The target is Spx, a transcriptional regulator from Bacillales, and the sequence used here may be only one domain of it. In Bacillus subtilis, Spx is best known for helping the cell respond to disulfide stress. Target sequence: MLKLYIKPGCTSCRKAKKWLEANGIAFVERNIFTKSLTLSEIMEIFRLTDNGTDDVISMRSRVAKNKIADMNQLSLKELYNFIQENPSILKSPIIHDEKRLMVGYNEHQIRRFIPKSVRLLYLHEAQKII

The site combines helices and loops. Leu39, Met43, Phe46, Leu76 and Tyr80 give it a greasy character, Glu44 and Arg47 place opposite charges close by, and the loops contribute Asp50, Asn51, Gly52, Leu74 and Ser75.

The binder is an 85-residue minibinder that meets this site mostly with its β-strands. Starting binder sequence: MSEKALRKFEELAKELEENGYEVVAAKEPDYLYMLFRSPKRPGSWAVAKMEPEGGSPGYRLYVSKVSPEEVEEIEEIFKKVVEAQ

Backbone model:
Amino acid sequence: MLKLYIKPGCTSCRKAKKWLEANGIAFVERNIFTKSLTLSEIMEIFRLTDNGTDDVISMRSRVAKNKIADMNQLSLKELYNFIQENPSILKSPIIHDEKRLMVGYNEHQIRRFIPKSVRLLYLHEAQKII
Amino acid sequence: MSEKALRKFEELAKELEENGYEVVAAKEPDYLYMLFRSPKRPGSWAVAKMEPEGGSPGYRLYVSKVSPEEVEEIEEIFKKVVEAQ
């Protein structure tokens, strides 16, 4: 199942959501400000990163710059508590399935989430000249 | 999850802690997660995901900034616990 993590007022989040809906792709929408991220959600995101927390933490945030310049020195408990308490430090949107992670909206990369069954349907429609 | 898979998961967390790892665990109905790292190697971490595989619990290991030598050490710990009777 595809998950879409969003923030309020995020233009890129609206673009991602609109693209998924326009392509008939099922997803679960998750507003990271209405409920704290669960530990399982954090672990699921972490396992899909290539470069660890740098992939998903925004260093533009004043909170990130001020306190967490050395996030790698935090204990694991301190790290996940900090993310749970400060969801604004996460980049948005975060989109993933079981194998793939996309951070931010990229109109070319998001195509990776088109299911095989939907791609086969598009191919069949393109071949209906017969 | 089976009772056997839960017992192996808890044994694995304990064995990792005895080898100096900091371990945080999350239990879900269909899978078990473990996030762990050595405090001596800040900035590195590993995630183990355990889920049923046709009657026997299996695991997948995901690492960030963990050396191949440490991966081998982690996998030896996992083999010892998972394959034990």

Each step makes one or more substitutions in the reference, meaning the best design so far, and a substitution is carried forward only if the result becomes the new reference. Structures and verdicts alike, including whether binding rises, falls or holds, come from computation, not from experiment.

Good or bad for binding: Lys14→Arg + Tyr62→Lys?

Prediction: Bad, and by a wide margin; the starting design stays the reference. Lys14, on helix 1, has no lasting contact with the target. Tyr62, on strand 4, rests against the target's Arg47. The model finds no reliable placement for the double variant, so its new contacts can't be read. A likely factor is charge, since Lys62 would bring a second positive group towards Arg47, but the two substitutions were not separated.

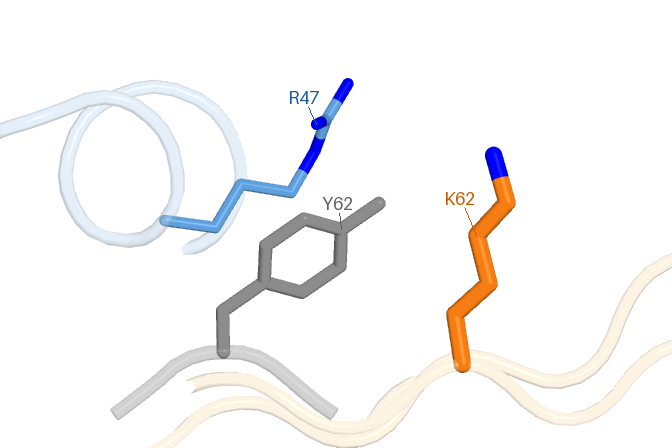
Tyr62→Lys laid onto the earlier design's pose, with the old side chain gray, the new one orange and the target's Arg47 blue. Here and below, any dashes link polar atoms that lie close in one sampled model; the text follows the consensus of the predictions, so the two can differ.

I'm planning to introduce Glu22→Gln. What happens to binding?

Prediction: Binding decreases sharply, and the reference is unchanged. Glu22, on strand 1, lies against the target's Ser75 and Leu76, and its side chain hydrogen-bonds to the backbone of Leu76. Gln is nearly the same size but carries no charge. The variant has no trustworthy pose, so the fate of that hydrogen bond is unknown. The loss of negative charge is the plainest suspect, with the target's Lys77 next along the chain.

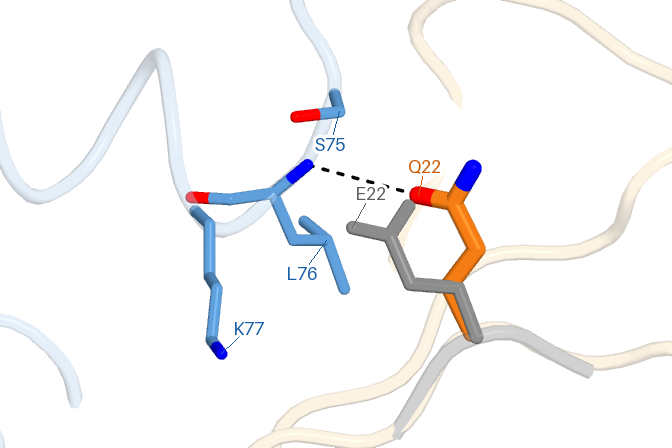
Glu22→Gln beside the target's Ser75, Leu76 and Lys77.

Any binding benefit from Ala26→Val?

Prediction: No benefit, no harm; the result is about level, and Ala26 stays in the reference. This strand 1 residue sits against the target's Leu39, Ser40 and Met43. Val keeps the contacts with Leu39 and Met43 but loses the one with Ser40. Perhaps the extra nonpolar surface roughly offsets the lost contact.

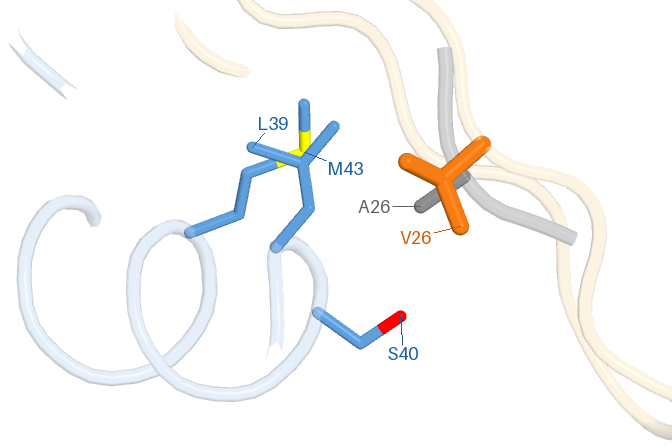
Ala26→Val beside the target's Leu39, Ser40 and Met43.

Good or bad for binding: Glu22→Asp + Arg37→Trp?

Prediction: Bad, with a large drop, so neither substitution is kept. Asp22 retains every contact Glu22 had, including the hydrogen bond to the backbone of Leu76. The visible change is on strand 2: Arg37 hydrogen-bonds to the backbone of the target's Asn72 and Leu74 while lying over Leu76, whereas Trp37 touches only Leu76 and Leu79. Val24 also trades Tyr80 for Leu76. The lost hydrogen bonds probably matter, though a cost from the shorter Asp can't be excluded.

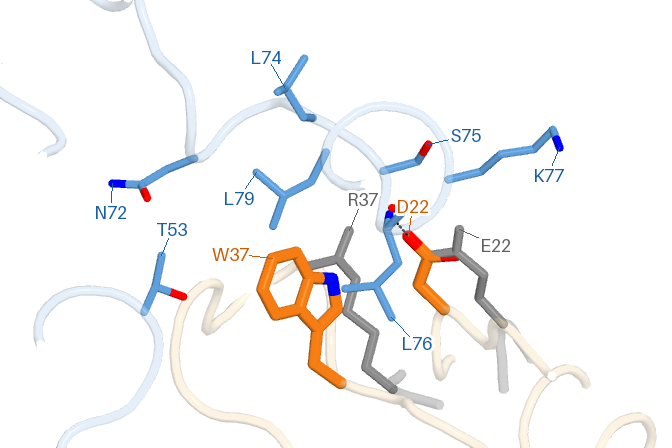
Glu22→Asp and Arg37→Trp, with the target's Asn72, Leu74, Ser75, Leu76 and Lys77 among the residues drawn.

I'm planning to introduce Tyr62→Trp. What happens to binding?

Prediction: Binding increases, and the design with Trp62 becomes the reference. The residue on strand 4 still rests against the target's Arg47, as Tyr62 did, and Val24 gains a contact with Leu76. Trp offers a broader aromatic surface, which tends to sit well against a positively charged Arg. That would also fit the poor showing of the pair containing Lys62.

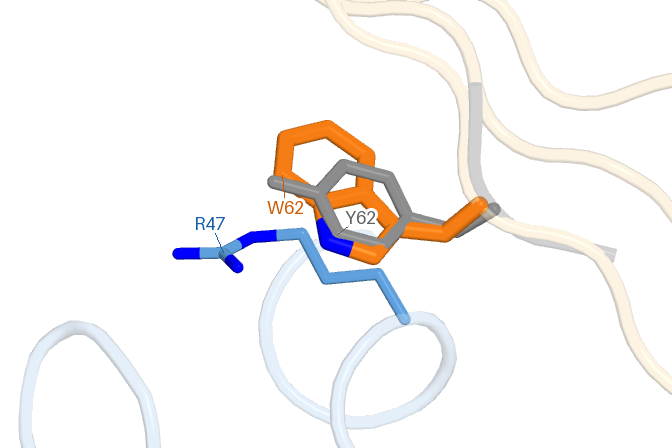
Tyr62→Trp beside the target's Arg47.

Any binding benefit from Glu22→Arg?

Prediction: None. It's a serious liability, and Glu22 remains in the reference. Glu22 still touches the target's Ser75 and Leu76 and hydrogen-bonds to the Leu76 backbone. With Arg there, the model offers no dependable pose. Arg reverses the charge and is longer, and a positive group near Lys77 is a reasonable explanation for the predicted loss.

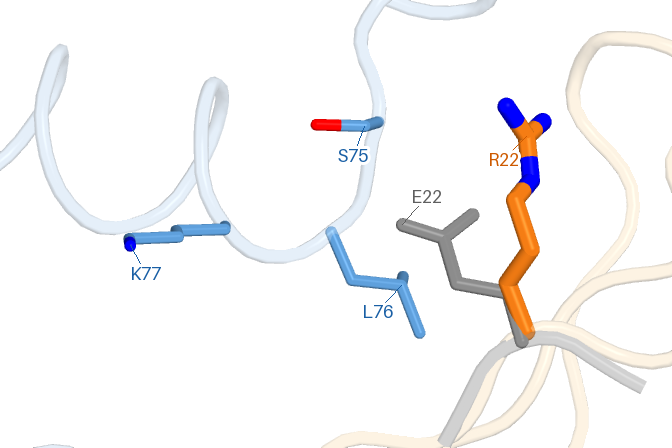
Glu22→Arg beside the target's Ser75, Leu76 and Lys77.

Good or bad for binding: Met34→Pro + Ser64→Tyr?

Prediction: Bad, a clear step down, and neither substitution is retained. On strand 4, Ser64 only grazes the target's Asn51 and Gly52; Tyr64 rests firmly on both and hydrogen-bonds to the backbone of Asn51. On strand 2, Met34 makes slight contact with Met43, and Pro34 makes none that lasts. Nearby, Val24 loses Met43 and Tyr33 loses Arg47. Pro is generally a poor fit within a β-strand, so it may outweigh the gains at Tyr64, but the pair leaves this unproven.

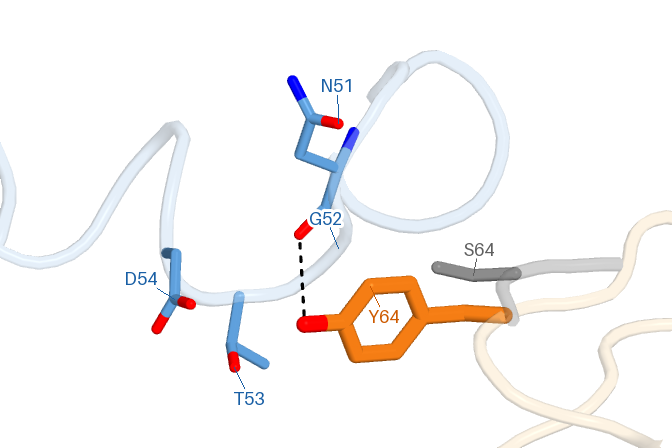
Ser64→Tyr beside the target's Asn51, Gly52, Thr53 and Asp54.

I'm planning to introduce Tyr33→Met. What happens to binding?

Prediction: Binding increases, and Met33 joins Trp62 in the reference. Tyr33, on strand 2, touches the target's Ser40, Met43, Glu44 and Arg47 and hydrogen-bonds to the last two. Met33 keeps only Met43 and Glu44, with no hydrogen bonds. Lys49 gains a salt bridge with Glu44, while Glu51 comes near the target's Glu98, which is also negative. Fewer contacts with a better verdict suggests that a nonpolar side chain suits the area around Met43, and the renewed salt bridge may help.

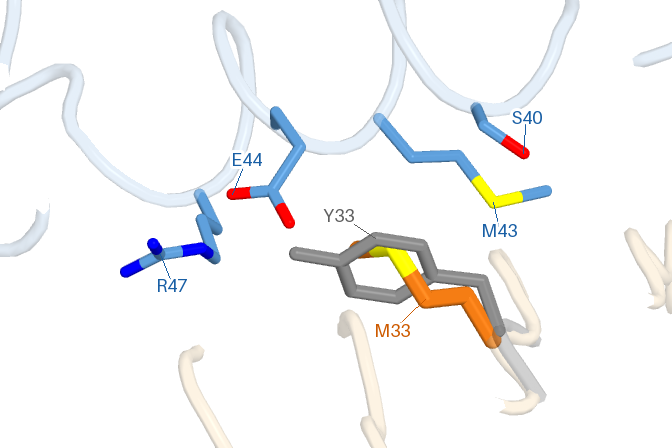
Tyr33→Met beside the target's Ser40, Met43, Glu44 and Arg47.

Any binding benefit from Glu28→Asn + Lys49→Glu?

Prediction: None. It's a heavy liability, and both original residues stay. Glu28, on strand 1, lies against the target's Ser40 and hydrogen-bonds to it. Lys49, on strand 3, forms a salt bridge with Glu44 despite being near the positive Arg47. No reliable pose emerges for the pair. Placing Glu49 near Glu44 would set two negative charges together, a plausible cause, but Asn28 could contribute as well.

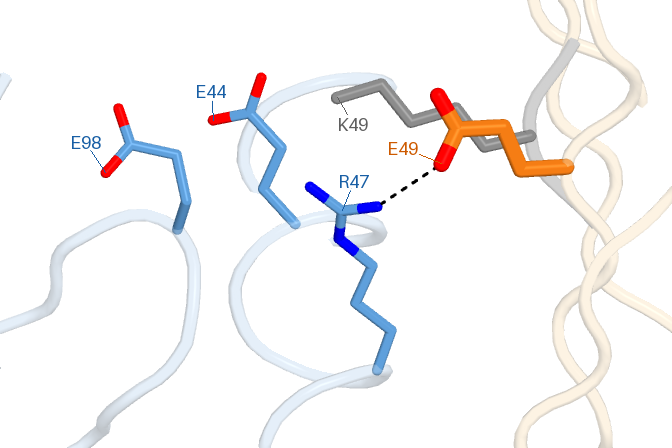
Lys49→Glu beside the target's Glu44, Arg47 and Glu98.

Good or bad for binding: Arg37→Ile + Arg60→Lys?

Prediction: Bad, by a large margin; the reference keeps both Arg residues. Ile37 still covers the target's Leu76 but cannot replace the side-chain hydrogen bonds Arg37 makes to the backbone of Asn72 and Leu74. On strand 4, Arg60 has a salt bridge with the target's Glu98, and Lys60 makes no lasting contact. Polar and charged interactions are lost at both positions, so the drop can't be assigned to one.

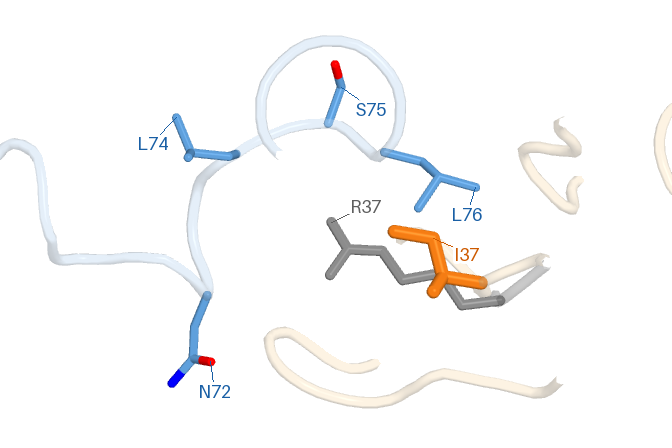
Arg37→Ile beside the target's Asn72, Leu74, Ser75 and Leu76.

I'm planning to introduce Glu22→Arg + Trp45→Leu. What happens to binding?

Prediction: Binding decreases greatly, and the reference stands. Arg22 only skims the target's Leu76, without Glu22's hydrogen bond or its contact with Ser75. On strand 3, Trp45 touches Phe46, Arg47 and Gly52; Leu45 keeps Phe46 and Gly52 but not Arg47. The whole binder also shifts on the target. Arg22 did just as badly without Leu45, so it is a likely culprit, while the effect of Leu45 remains hidden.

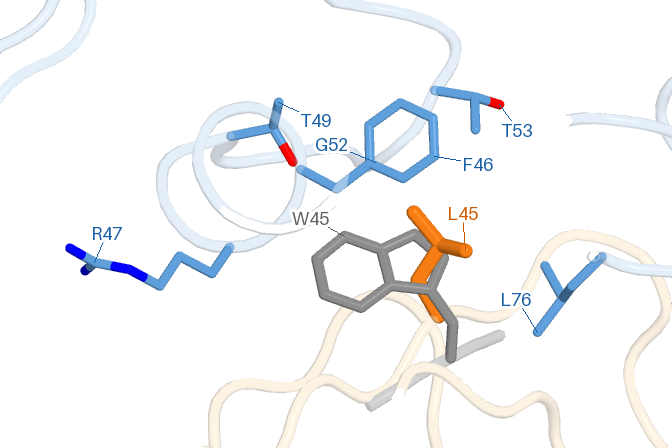
Trp45→Leu, with the target's Phe46, Arg47, Gly52 and Leu76 among the residues drawn.

Any binding benefit from Val24→Tyr?

Prediction: None. It's a liability, though not among the most severe, and Val24 stays. On strand 1, Val24 touches the target's Leu39 and Leu76. Tyr24 keeps both and adds Lys77, while Glu22 gains a hydrogen bond to the backbone of Lys77. The listed contacts therefore don't explain the decline. One possibility is that Tyr is too bulky or too polar for this largely nonpolar spot.

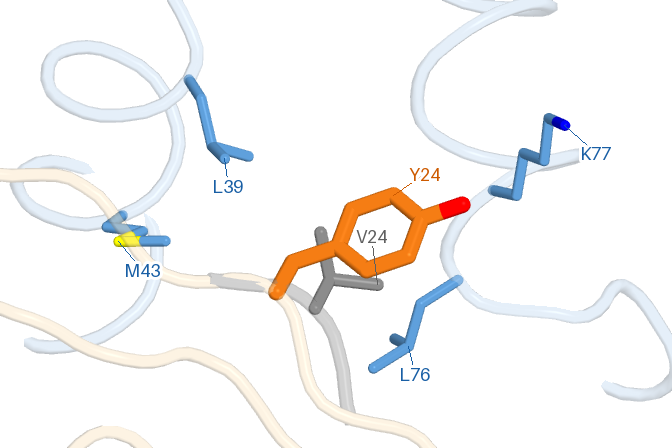
Val24→Tyr beside the target's Leu39, Met43, Leu76 and Lys77.

Good or bad for binding: Lys49→Glu?

Prediction: Bad, very much so, and Lys49 remains in the reference. Here the substitution stands alone. Lys49's salt bridge with the target's Glu44 is replaced by one between Glu49 and Arg47. Lys65 gains Asn51, but Ala26 loses Ser40, Met33 loses Glu44, and Arg37 loses its hydrogen bond to the Asn72 backbone. One salt bridge replaces another, yet the new negative charge lies close to Glu44, which probably makes the exchange unfavorable.

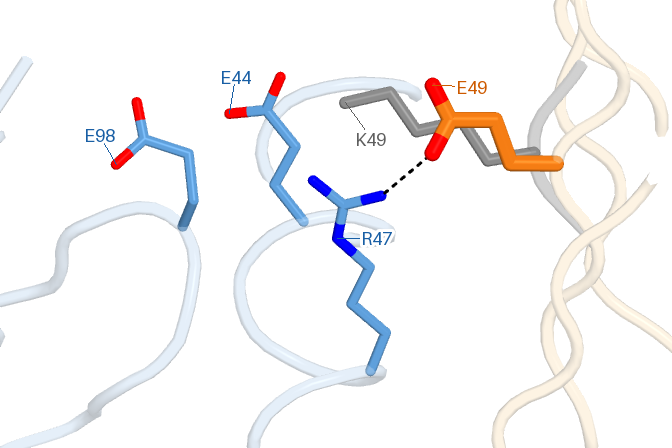
Lys49→Glu, made alone, beside the target's Glu44, Arg47 and Glu98.

I'm planning to introduce Glu22→Phe + Ala26→Leu. What happens to binding?

Prediction: Binding decreases by a wide margin, so Glu22 and Ala26 are retained. Glu22 holds the Leu76 backbone by a hydrogen bond, and Ala26 sits against Leu39, Ser40 and Met43. The variant's placement is too uncertain to show what replaces these contacts. Phe22 has neither a charge nor a side-chain hydrogen-bonding group, which fits the other losses at this position, but Leu26 may also be too large.

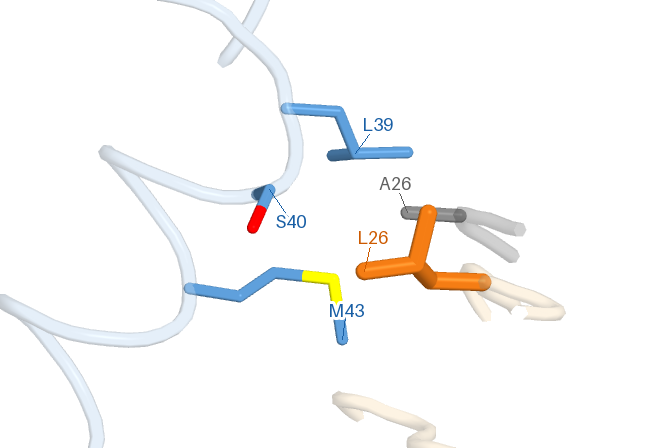
Ala26→Leu beside the target's Leu39, Ser40 and Met43.

Any binding benefit from Lys65→Thr?

Prediction: None. It's a marked liability, and Lys65 stays. In the reference, this loop residue makes only a passing contact with the target's Asn51, and the Thr variant yields no pose worth reading. So slight a contact doesn't account for so large a predicted loss. Thr is shorter and lacks the positive charge, which may matter near a loop containing Asp50 and Asp54, but that remains tentative.

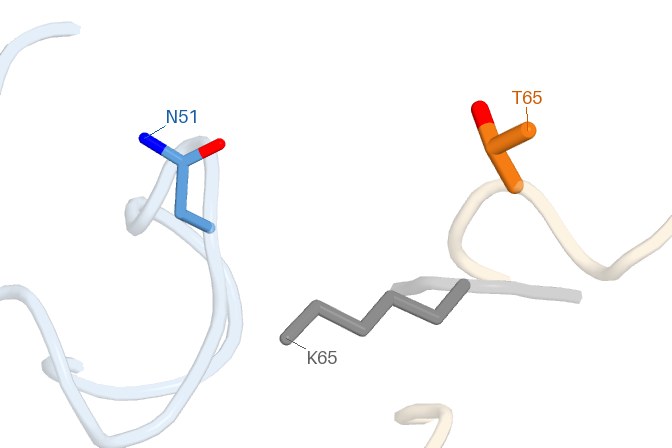
Lys65→Thr laid onto the earlier design's pose, beside the target's Asn51.

Good or bad for binding: Glu28→Phe?

Prediction: Bad, and severely so; Glu28 is kept. Glu28 touches the target's Ser40 and hydrogen-bonds to it. Phe28 has no side-chain group for that bond, and the model gives no reliable position for the variant. The likeliest reason is a polar partner replaced by a bulky nonpolar one opposite a Ser.

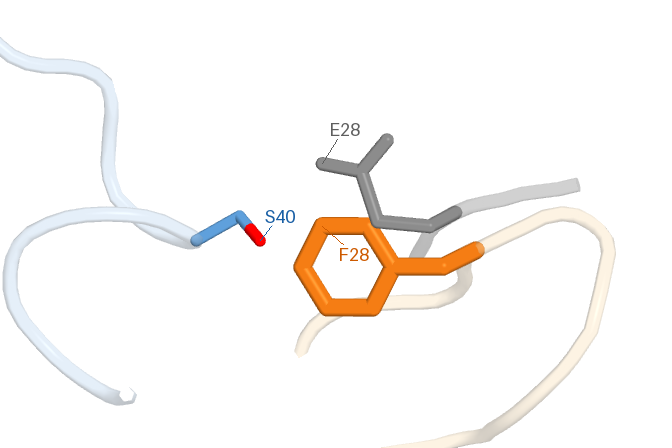
Glu28→Phe beside the target's Ser40.

I'm planning to introduce Glu22→His + Lys49→Arg. What happens to binding?

Prediction: Binding decreases strongly, and neither substitution enters the reference. His22 just brushes Leu76, losing the hydrogen bond to its backbone and the contact with Ser75. Arg49 keeps the salt bridge with Glu44, adds one with Glu98, and still sits near the positive Arg47. With the charge at position 49 preserved, the loss of Glu22 looks the more probable cause, though Arg49 was not tested alone.

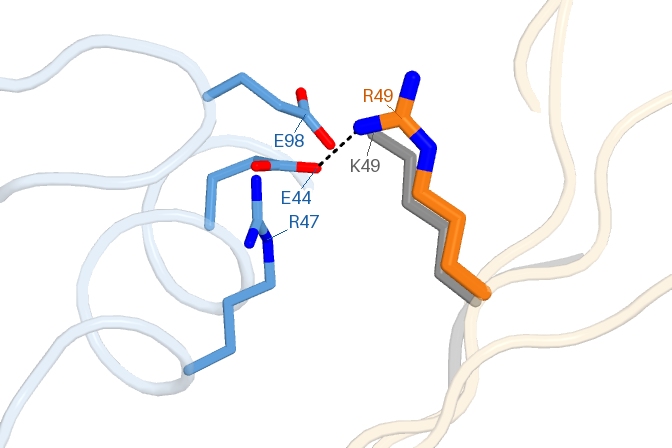
Lys49→Arg beside the target's Glu44, Arg47 and Glu98.

Any binding benefit from Arg41→His + Trp45→Leu?

Prediction: Yes, a predicted benefit, and His41 and Leu45 both enter the reference. Residue 41, in a loop, has no lasting target contact before or after. Leu45 keeps Phe46 and Gly52 but gives up Arg47. Lys65 gains a contact with Asn51, and Glu51 is no longer close to the like-charged Glu98. Easing that repulsion may help, but the pair doesn't show which substitution deserves the credit.

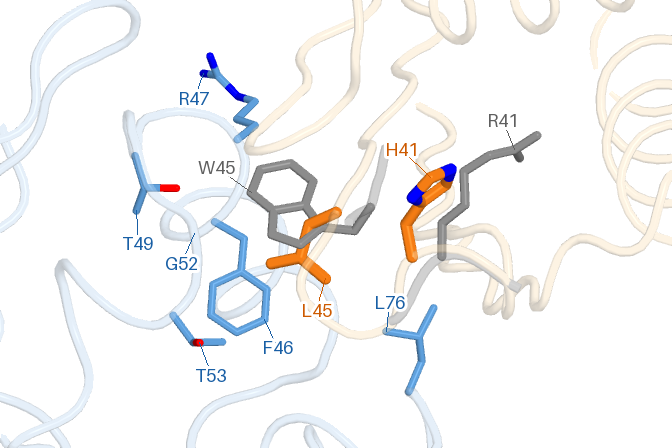
Arg41→His and Trp45→Leu, with the target's Phe46, Arg47, Thr49, Gly52, Thr53 and Leu76 drawn.

Good or bad for binding: Met34→Glu?

Prediction: Bad, with a large fall, and Met34 stays. Glu34 touches the target's Met43 as lightly as Met34 did, and Met33 even gains Ser40. The contacts therefore leave the size of the loss unexplained. A negative charge beside a nonpolar Met is an unfavorable exchange and may be part of the reason.

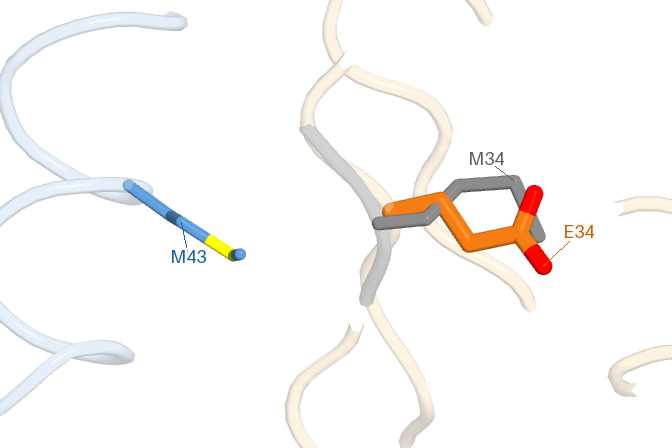
Met34→Glu beside the target's Met43.

The overall best design is therefore the start carrying Tyr33→Met + Arg41→His + Trp45→Leu + Tyr62→Trp, predicted to be far better than the start. Final binder sequence: MSEKALRKFEELAKELEENGYEVVAAKEPDYLMMLFRSPKHPGSLAVAKMEPEGGSPGYRLWVSKVSPEEVEEIEEIFKKVVEAQ

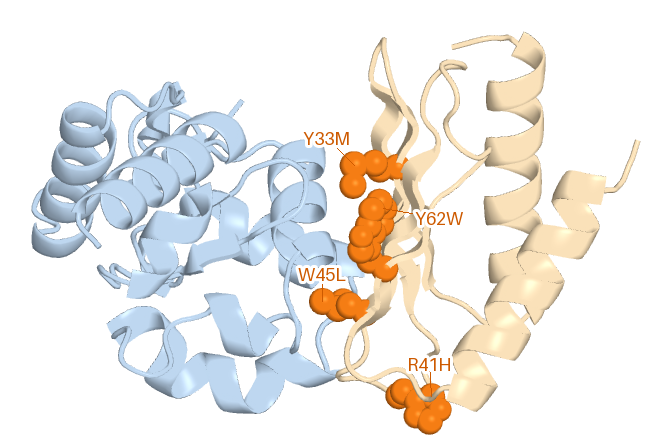
The whole final complex, with the target pale blue, the binder pale orange, and the side chains that differ from the start shown as orange spheres.

What does this target want from a binder? The predictions favor a nonpolar center with polar and charged anchors around it. In the center, Val24, Ala26, Met33, Leu35 and Leu45 cover the target's Leu39, Met43, Phe46 and Leu76. Position 33 favors Met over Tyr. Position 24 prefers Val to Tyr, and position 26 accepts Ala or Val about equally, while Leu there is untested on its own. Leu45 belongs to a successful pair, so its own value is open.

Around that center, position 22 calls for Glu, whose side chain hydrogen-bonds to the backbone of Leu76. Gln and Arg each fail alone, and Asp, His and Phe appear only in failing pairs. Arg37 hydrogen-bonds to the backbone of Leu74, and both nonpolar replacements came in pairs that did badly. Glu28 suits Ser40, and Phe is a poor substitute. Position 49 needs a positive charge for Glu44: Glu fails there, and Arg remains unresolved.

At the edge, position 62 favors a broad aromatic side chain against Arg47, and Lys is best avoided, though it was tried only in a pair. Lys65 is worth keeping: in the final model it touches Asn51 and forms a salt bridge with Asp54. Met34 should not become Glu, even though its contact is slight. Overall, the predictions favor matching charge to the nearest target residue, keeping the side chains that hydrogen-bond to the target's backbone, and not judging a substitution by its number of contacts alone.